The target is an SseB protein N-terminal domain-containing protein from a marine sediment metagenome, and the sequence studied may represent just one of its domains. The binding site lies mainly on β-strands, with hydrophobic side chains bordered by acidic ones. The binder is a nanobody, numbered sequentially along its chain rather than by an antibody convention. All structures and outcomes described here come from computational predictions of the interface, not from measurement.

Target sequence: MFSDAPELSKEDKINILSGFLPDPKHLLTITPATGFYAKFKDKQEKEVYIPLVAWAFLKNGDMYPLLYKHDNRSHFIAFAIDGFMAIVHVDDLPDEEEEEEYKTK

Starting nanobody: EVQLQASGGGLVQPGGSLRLSCAASGITNSSQFMSWYRQAPGKQREVVATILYGDTTIYQDSVEGRFTISRDMAKNTVYLQMNSLKPEDTAVYFCNARDVSRNFEQYWGQGTQVTVSS

Predicted starting complex, target first:
């Protein structure tokens, strides 16, 4: 079924999981995830926020948050990537130090 | 604590309409996704419609064009408008909330029976 290699890297495992998502018979839809971010902790223990590119919805009701990784030119399920902490909405992100009226638009 | 209260089920003739309501408490807007599921006797529970933050909607193929999911943010209530009902829509309907910020934790309301029969 899978075209996976025997020696799977961490990203290969993510690709295998994403492989279940692209199968048309199980996939209901892929929709925009505007306003949502994946929160990560990097190797220096800094918190990093990466915008989601989409949600994948399966016909059984399961949903998965997707990121695009430019290095691999592919989509990945966010919570399968090292350092993943949570999904966060833009309303819950840290604000910039300055709050200007134009920022409310 | 999350609580969901569904209502609006009933008996209706084919071609008729019903509107289901699901009042929610204890859920924050930024992390809640709301869905309607249904289950007919002897069958698996299936997702019918989902509404995301920002009001993006998703429908099961068999109901698209006939059912409309909507949300009133002020009342924290989700609706399912069901038009052009068919006998195949007969099922117990459940509302569901999913908190994506808490490992996609799910909360379920009690079911409401919808029966489509002559």

Initially, the binder's Phe33 (CDR1), Val100 and Phe104 (both CDR3) gather around the target's Trp55 and Met63. In CDR2, Leu52 and Ile58 meet the target's Phe57, while Tyr53 reaches the target's Asp91. Each design is made from, and compared with, the best one so far, called the reference.

## Design 1: positions 31 and 53

With S31G in CDR1 and Y53R in CDR2, predicted binding is weakened relative to the reference. The binder's Ser31 makes no stable contact, whereas its Tyr53 lies against the target's Phe36 and His89 and hydrogen-bonds to Asp91. The variant has no reliable pose, so neither replacement can be singled out.

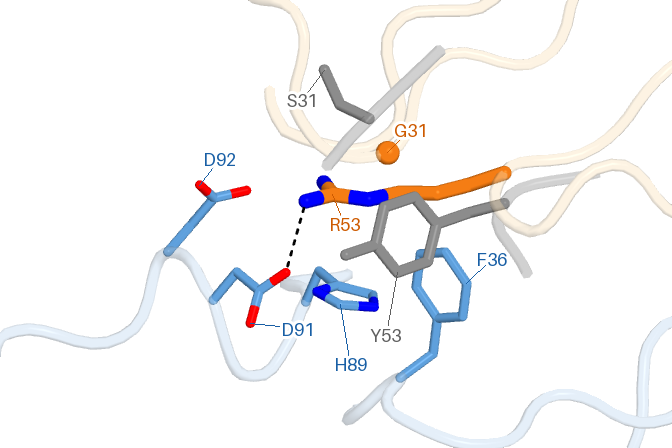
Y53R and S31G near the target's Phe36, His89, Asp91 and Asp92, with old side chains gray, new ones orange and target residues blue. Throughout, dashed lines are the polar contacts of just the one model drawn; some don't hold up in repeat predictions, and the text doesn't count them.

## Design 2: positions 32 and 53

The predicted interaction between the target and the Q32V, Y53R variant benefits greatly. Arg53 preserves the tyrosine's packing against the target's Phe36 and His89, hydrogen-bonds to His89 and forms a salt bridge with Asp91. A positive charge plausibly suits this acidic edge. Yet Y53R also appears in design 1, so Val32 in CDR1 may matter, although neither it nor glutamine makes stable contact. Both replacements enter the reference.

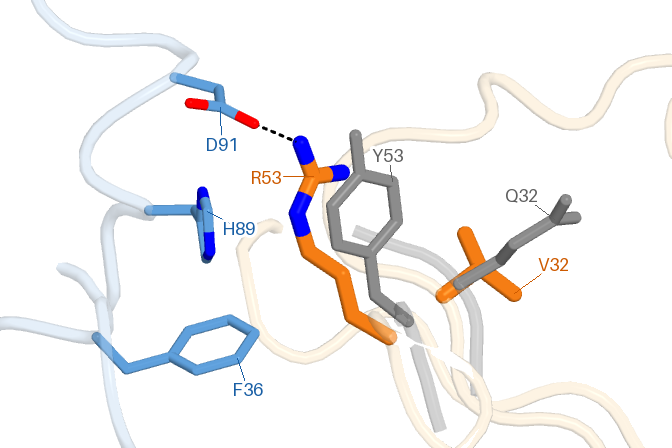
Y53R and Q32V near the target's Phe36, His89 and Asp91, with the old binder laid onto the new pose.

## Design 3: positions 56 and 104

The T56Y, F104W variant is predicted to bind far less tightly than the reference. In CDR2, Tyr56 rests on the target's Thr31 and Pro32, where threonine only grazes Thr31. Trp104 gains a hydrogen bond to the target's Met63 backbone but loses phenylalanine's contact with Trp55. The larger ring may fit poorly, though its effect is not isolated.

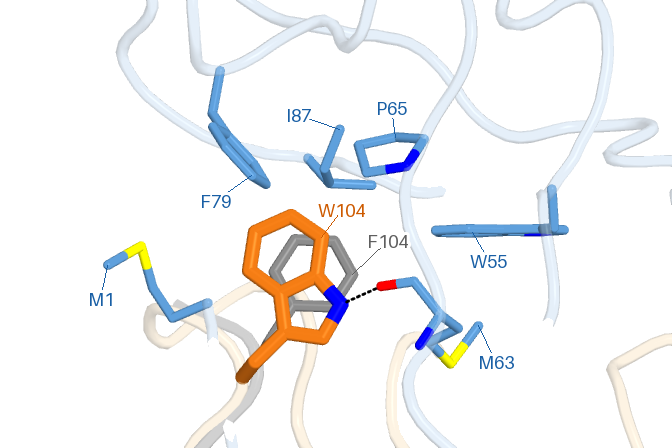
F104W among the target's Trp55, Met63, Pro65, Phe79 and Ile87.

## Design 4: positions 31 and 98

The predicted affinity conferred by S31G and R98L trails that of the reference by a wide margin. Position 31 remains peripheral. In CDR3, Leu98 still touches the target's Met63 but cannot reproduce arginine's hydrogen bond to the Gly61 backbone. The binder's Val100 and Phe104 also lose Met63, suggesting that Arg98 helps to seat the loop.

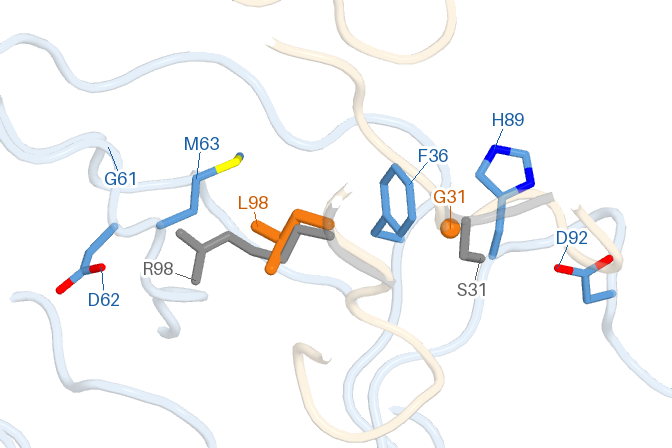
R98L and S31G with the target's Gly61, Asp62, Met63, Phe36 and Asp92.

## Design 5: positions 53 and 100

With R53F and V100I, computed binding is greatly weakened, and no dependable pose emerges. Phenylalanine cannot form the salt bridge to the target's Asp91. Isoleucine adds bulk where Val100 already fits against the target's Phe36, Trp55, Met63 and Ile87, and may crowd them.

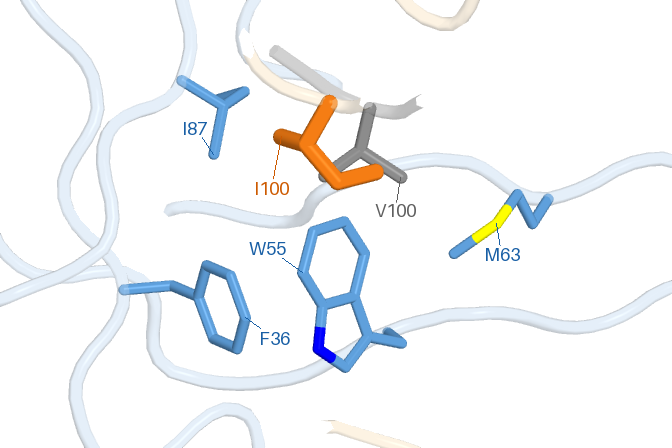
V100I beside the target's Phe36, Trp55, Met63 and Ile87.

## Design 6: positions 31, 33 and 98

The modelled interaction with the S31Q, F33Y, R98P variant suffers severely. Its placement is uncertain, so only the former contacts offer guidance. Gln31 enlarges a marginal residue, Tyr33 adds a hydroxyl where phenylalanine meets the target's Phe36, Trp55 and Met63, and Pro98 removes the hydrogen-bond donor for the target's Gly61.

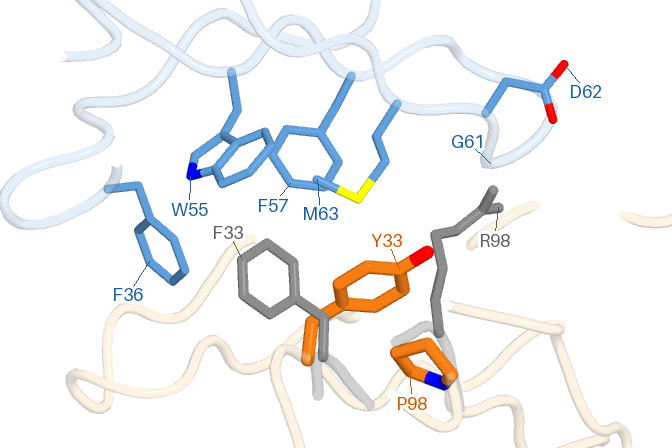
F33Y and R98P near the target's Phe36, Trp55, Gly61 and Met63, with the variant laid onto the earlier pose.

## Design 7: positions 33 and 58

The F33N, I58V variant is expected to bind much less tightly than the reference. No credible pose is found. Valine trims a side chain touching the target's Thr29, Thr31 and Phe57, while asparagine puts a small polar group in place of a central aromatic ring, probably the more disruptive change.

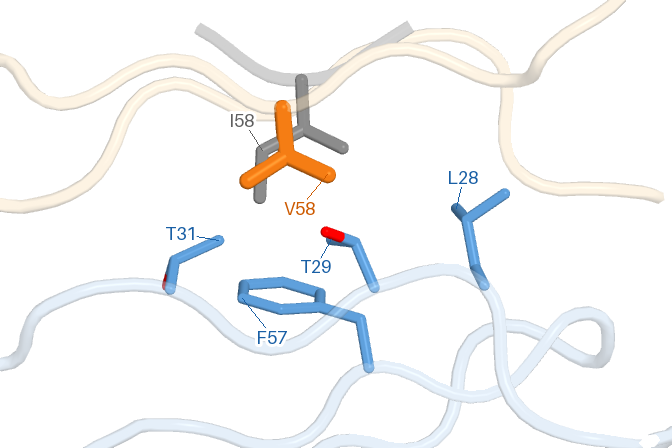
I58V beside the target's Leu28, Thr29, Thr31 and Phe57.

## Design 8: positions 31 and 104

The expected affinity conferred by S31T and F104L falls far below that of the reference, and the pose is unresolved. Ser31 contributes little directly, but Phe104 spans the target's Trp55, Met63, Pro65, Phe79 and Ile87. Leucine, though hydrophobic, may be too small to cover them.

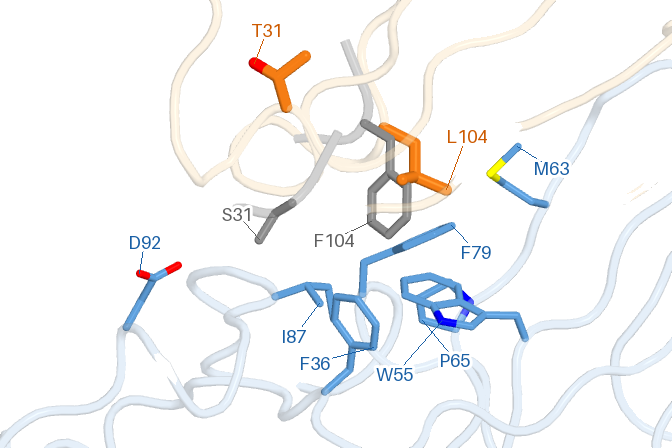
F104L and S31T with the target's Trp55, Met63, Pro65, Phe79, Ile87 and Asp92.

## Design 9: positions 53 and 56

With R53F and T56Q, predicted binding is essentially unchanged. Phe53 gives up the target's His89 and Asp91 and lies against Phe36 and Trp55, both of which the binder's Phe33 loses. Gln56 only brushes the target. Elsewhere, the binder's Thr50 reaches Phe57, and its Arg98 exchanges the Gly61 hydrogen bond for a salt bridge with Asp62. These shifts may offset the losses, so the Asp91 salt bridge appears dispensable here. The reference is retained.

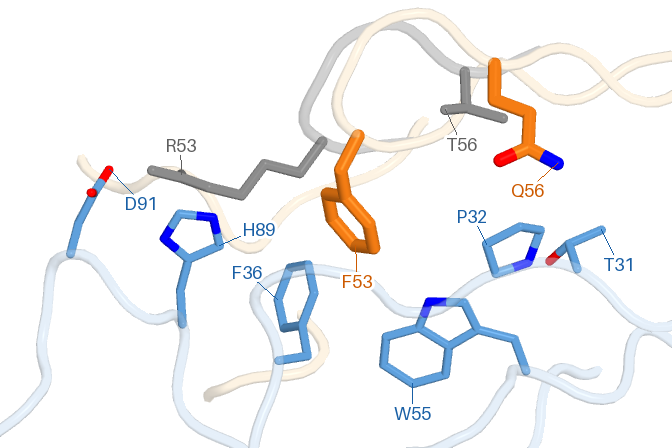
R53F and T56Q near the target's Thr31, Pro32, Phe36, Trp55, His89 and Asp91.

## Design 10: positions 31 and 33

The computed interaction with the S31N, F33Y variant suffers heavily. As in design 6, Tyr33 accompanies an unreliable pose, perhaps because its hydroxyl is ill suited to the target's Phe36, Trp55 and Met63. Both designs also enlarge the binder's Ser31, however, so the causes remain entangled.

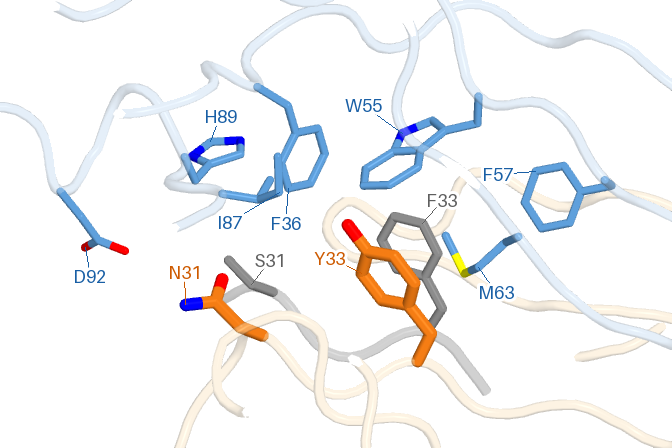
F33Y and S31N near the target's Phe36, Trp55, Met63, His89 and Asp92.

## Design 11: positions 31, 52 and 58

The S31G, L52A, I58V variant is predicted to bind more tightly than the reference. Gly31 stays peripheral, Ala52 relinquishes the target's Phe57, and Val58 keeps Thr29 and Phe57 while exchanging Thr31 for Leu28. The binder's Thr50 now meets Phe57, and its Ser30 touches His89 and hydrogen-bonds through its backbone to Asp92. Smaller side chains may let the loops settle better, but no single replacement earns the credit. All three enter the reference.

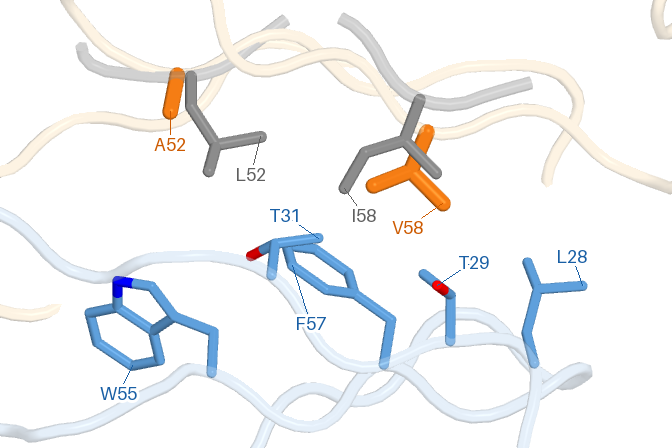
I58V and L52A beside the target's Leu28, Thr29, Thr31, Trp55 and Phe57.

## Design 12: positions 31, 58 and 100

The predicted affinity conferred by G31R, V58L and V100F lags far behind that of the reference. The variant cannot be placed with confidence. Every replacement adds bulk, and crowding is plausible, especially where the binder's Val100 nestles among the target's Phe36, Trp55, Met63 and Ile87.

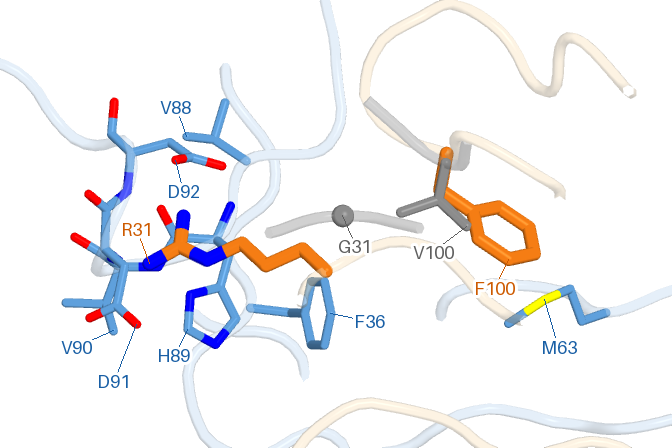
V100F and G31R near the target's Phe36, Met63, His89 and Asp92, with the variant laid onto the earlier pose.

## Design 13: positions 33 and 53

With F33L and R53H, modelled binding is sharply weakened and the pose is indeterminate. Leucine lacks the flat ring that now contacts the target's Phe36, Trp55, Phe57 and Met63. Histidine, shorter than arginine and mostly neutral, is unlikely to keep the salt bridge to the target's Asp91.

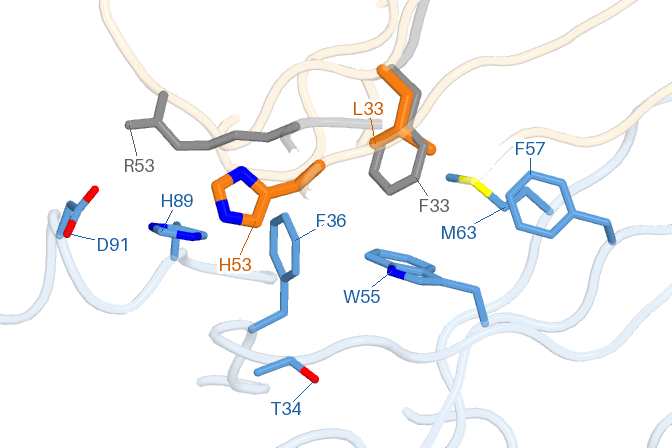
F33L and R53H near the target's Phe36, Trp55, Phe57, Met63, His89 and Asp91.

## Design 14: positions 29, 53 and 58

The predicted interaction with the N29S, R53Y, V58I variant suffers. In CDR1, Ser29 loses asparagine's faint contact with the target's Asp92. Tyr53 regains the target's Phe36 but offers Asp91 a hydrogen bond instead of a salt bridge, and Ile58 trades Leu28 for Thr31. Restoring these two starting residues may undo part of the earlier gains.

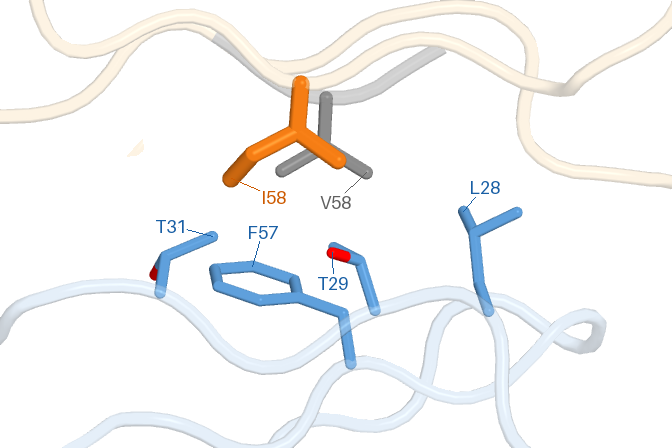
V58I beside the target's Leu28, Thr29, Thr31 and Phe57.

## Design 15: positions 58 and 104

The V58I, F104L variant is expected to bind far less tightly than the reference, and yields no trustworthy pose. Ile58 occurs in several well-placed designs. Suspicion therefore falls on Leu104, which, as in design 8, removes the ring lying against the target's Trp55, Pro65 and Phe79.

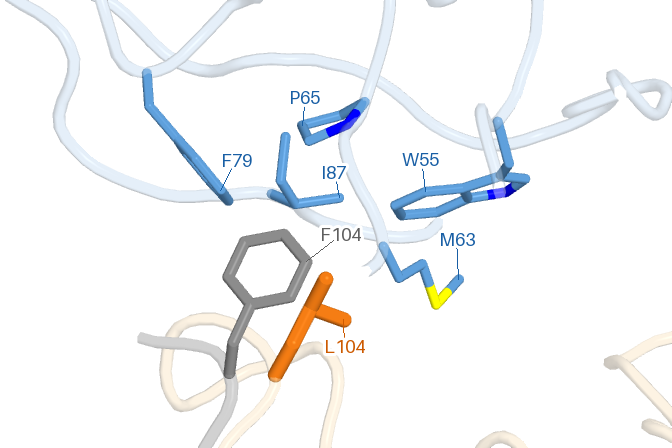
F104L among the target's Trp55, Met63, Pro65, Phe79 and Ile87.

## Design 16: positions 30 and 33

The computed affinity conferred by S30V and F33P is far below that of the reference, with no settled pose. Proline removes the aromatic contact with the target's hydrophobic centre and constrains CDR1. Either replacement could disturb the binder's backbone hydrogen bond from position 30 to the target's Asp92.

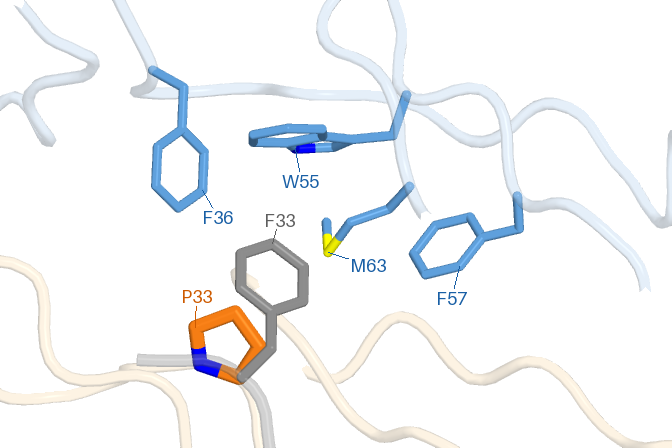
F33P near the target's Phe36, Trp55, Phe57 and Met63, with the variant laid onto the earlier pose.

## Design 17: positions 30 and 104

With S30F and F104A, predicted binding is greatly weakened, and no convincing complex forms. Phe30 introduces a large ring where serine meets the target's His89 and Asp92. Ala104 would leave the patch around the target's Pro65 and Phe79 largely uncovered.

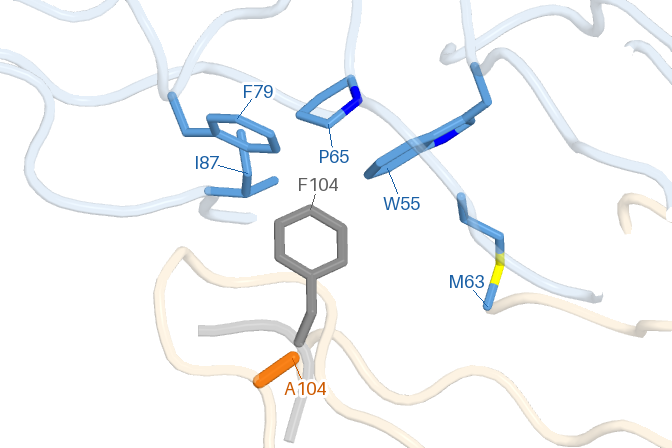
F104A among the target's Trp55, Met63, Pro65, Phe79 and Ile87.

## Design 18: positions 53, 58 and 100

The modelled interaction with the R53Y, V58I, V100I variant suffers badly, and its pose is unreliable. Design 14 holds a pose with the same Tyr53 and Ile58. Together with design 5, this points toward Ile100 and suggests little spare room beside the target's Trp55 and Met63.

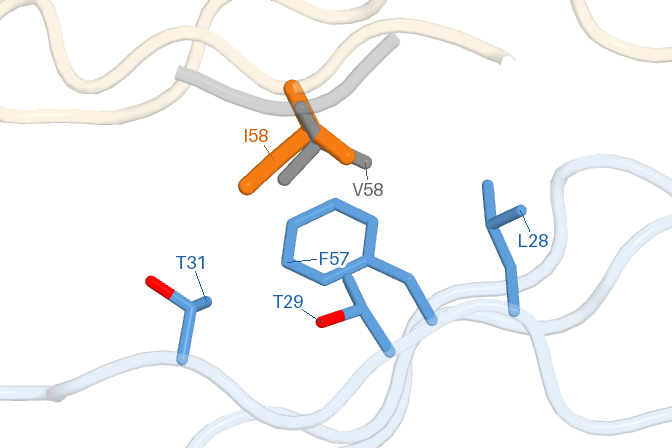
V58I beside the target's Leu28, Thr29, Thr31 and Phe57.

## Design 19: positions 29, 53 and 101

The N29S, R53F, S101R variant is predicted to bind much less tightly than the reference. Its position on the target is unresolved. Phe53 forfeits the salt bridge to the target's Asp91, while in CDR3 Arg101 brings bulk and charge where serine skims the target's Ala86 and Ile87. Ser29 and Phe53 each permit a pose elsewhere, making Arg101 a suspect, though the contacts cannot decide.

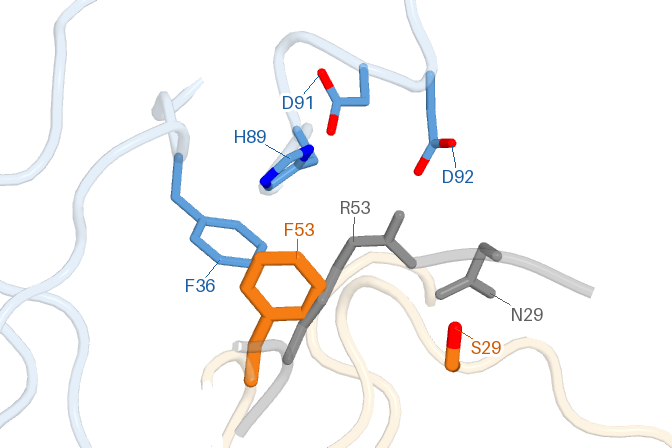
R53F and N29S near the target's Phe36, His89, Asp91 and Asp92.

## The resulting binder

Design 11 is the best overall, carrying S31G, Q32V, L52A, Y53R and I58V. It is predicted to bind far better than the starting nanobody, and its interface is modelled with moderate confidence.

Final sequence: EVQLQASGGGLVQPGGSLRLSCAASGITNSGVFMSWYRQAPGKQREVVATIARGDTTVYQDSVEGRFTISRDMAKNTVYLQMNSLKPEDTAVYFCNARDVSRNFEQYWGQGTQVTVSS

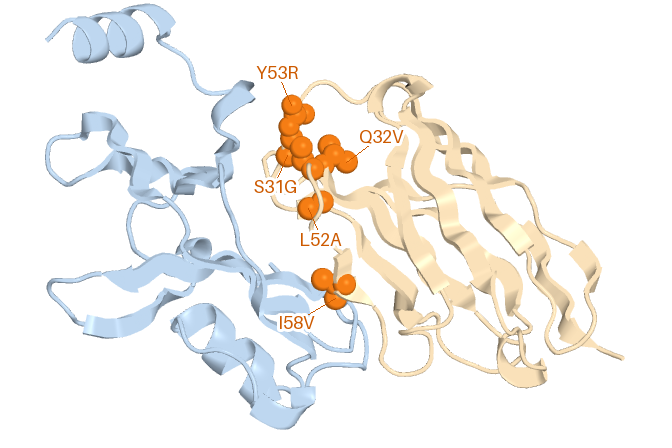
The final complex, with the target pale blue, the binder pale orange and side chains that differ from the start as orange spheres.

The predictions favor keeping the binder's Phe33, Val100 and Phe104 over the target's hydrophobic centre of Phe36, Trp55, Met63 and Ile87. Size and shape appear to matter as much as hydrophobicity, since every design altering these positions fares far worse, although always alongside other replacements.

Around this centre, they favor the binder's Arg98 for its hydrogen bond to the target's Gly61 backbone, and its Ser30 beside the target's His89 and Asp92. At binder position 53 they favor arginine opposite the target's Asp91, with phenylalanine comparable in one rearranged interface. Small residues at binder positions 31, 52 and 58 are favored as a set, in the presence of Val32. The changes to avoid, on these predictions, are altering either central phenylalanine, enlarging Val100, removing the hydrogen-bond donor at 98, and adding bulk at 30, 31 or 101.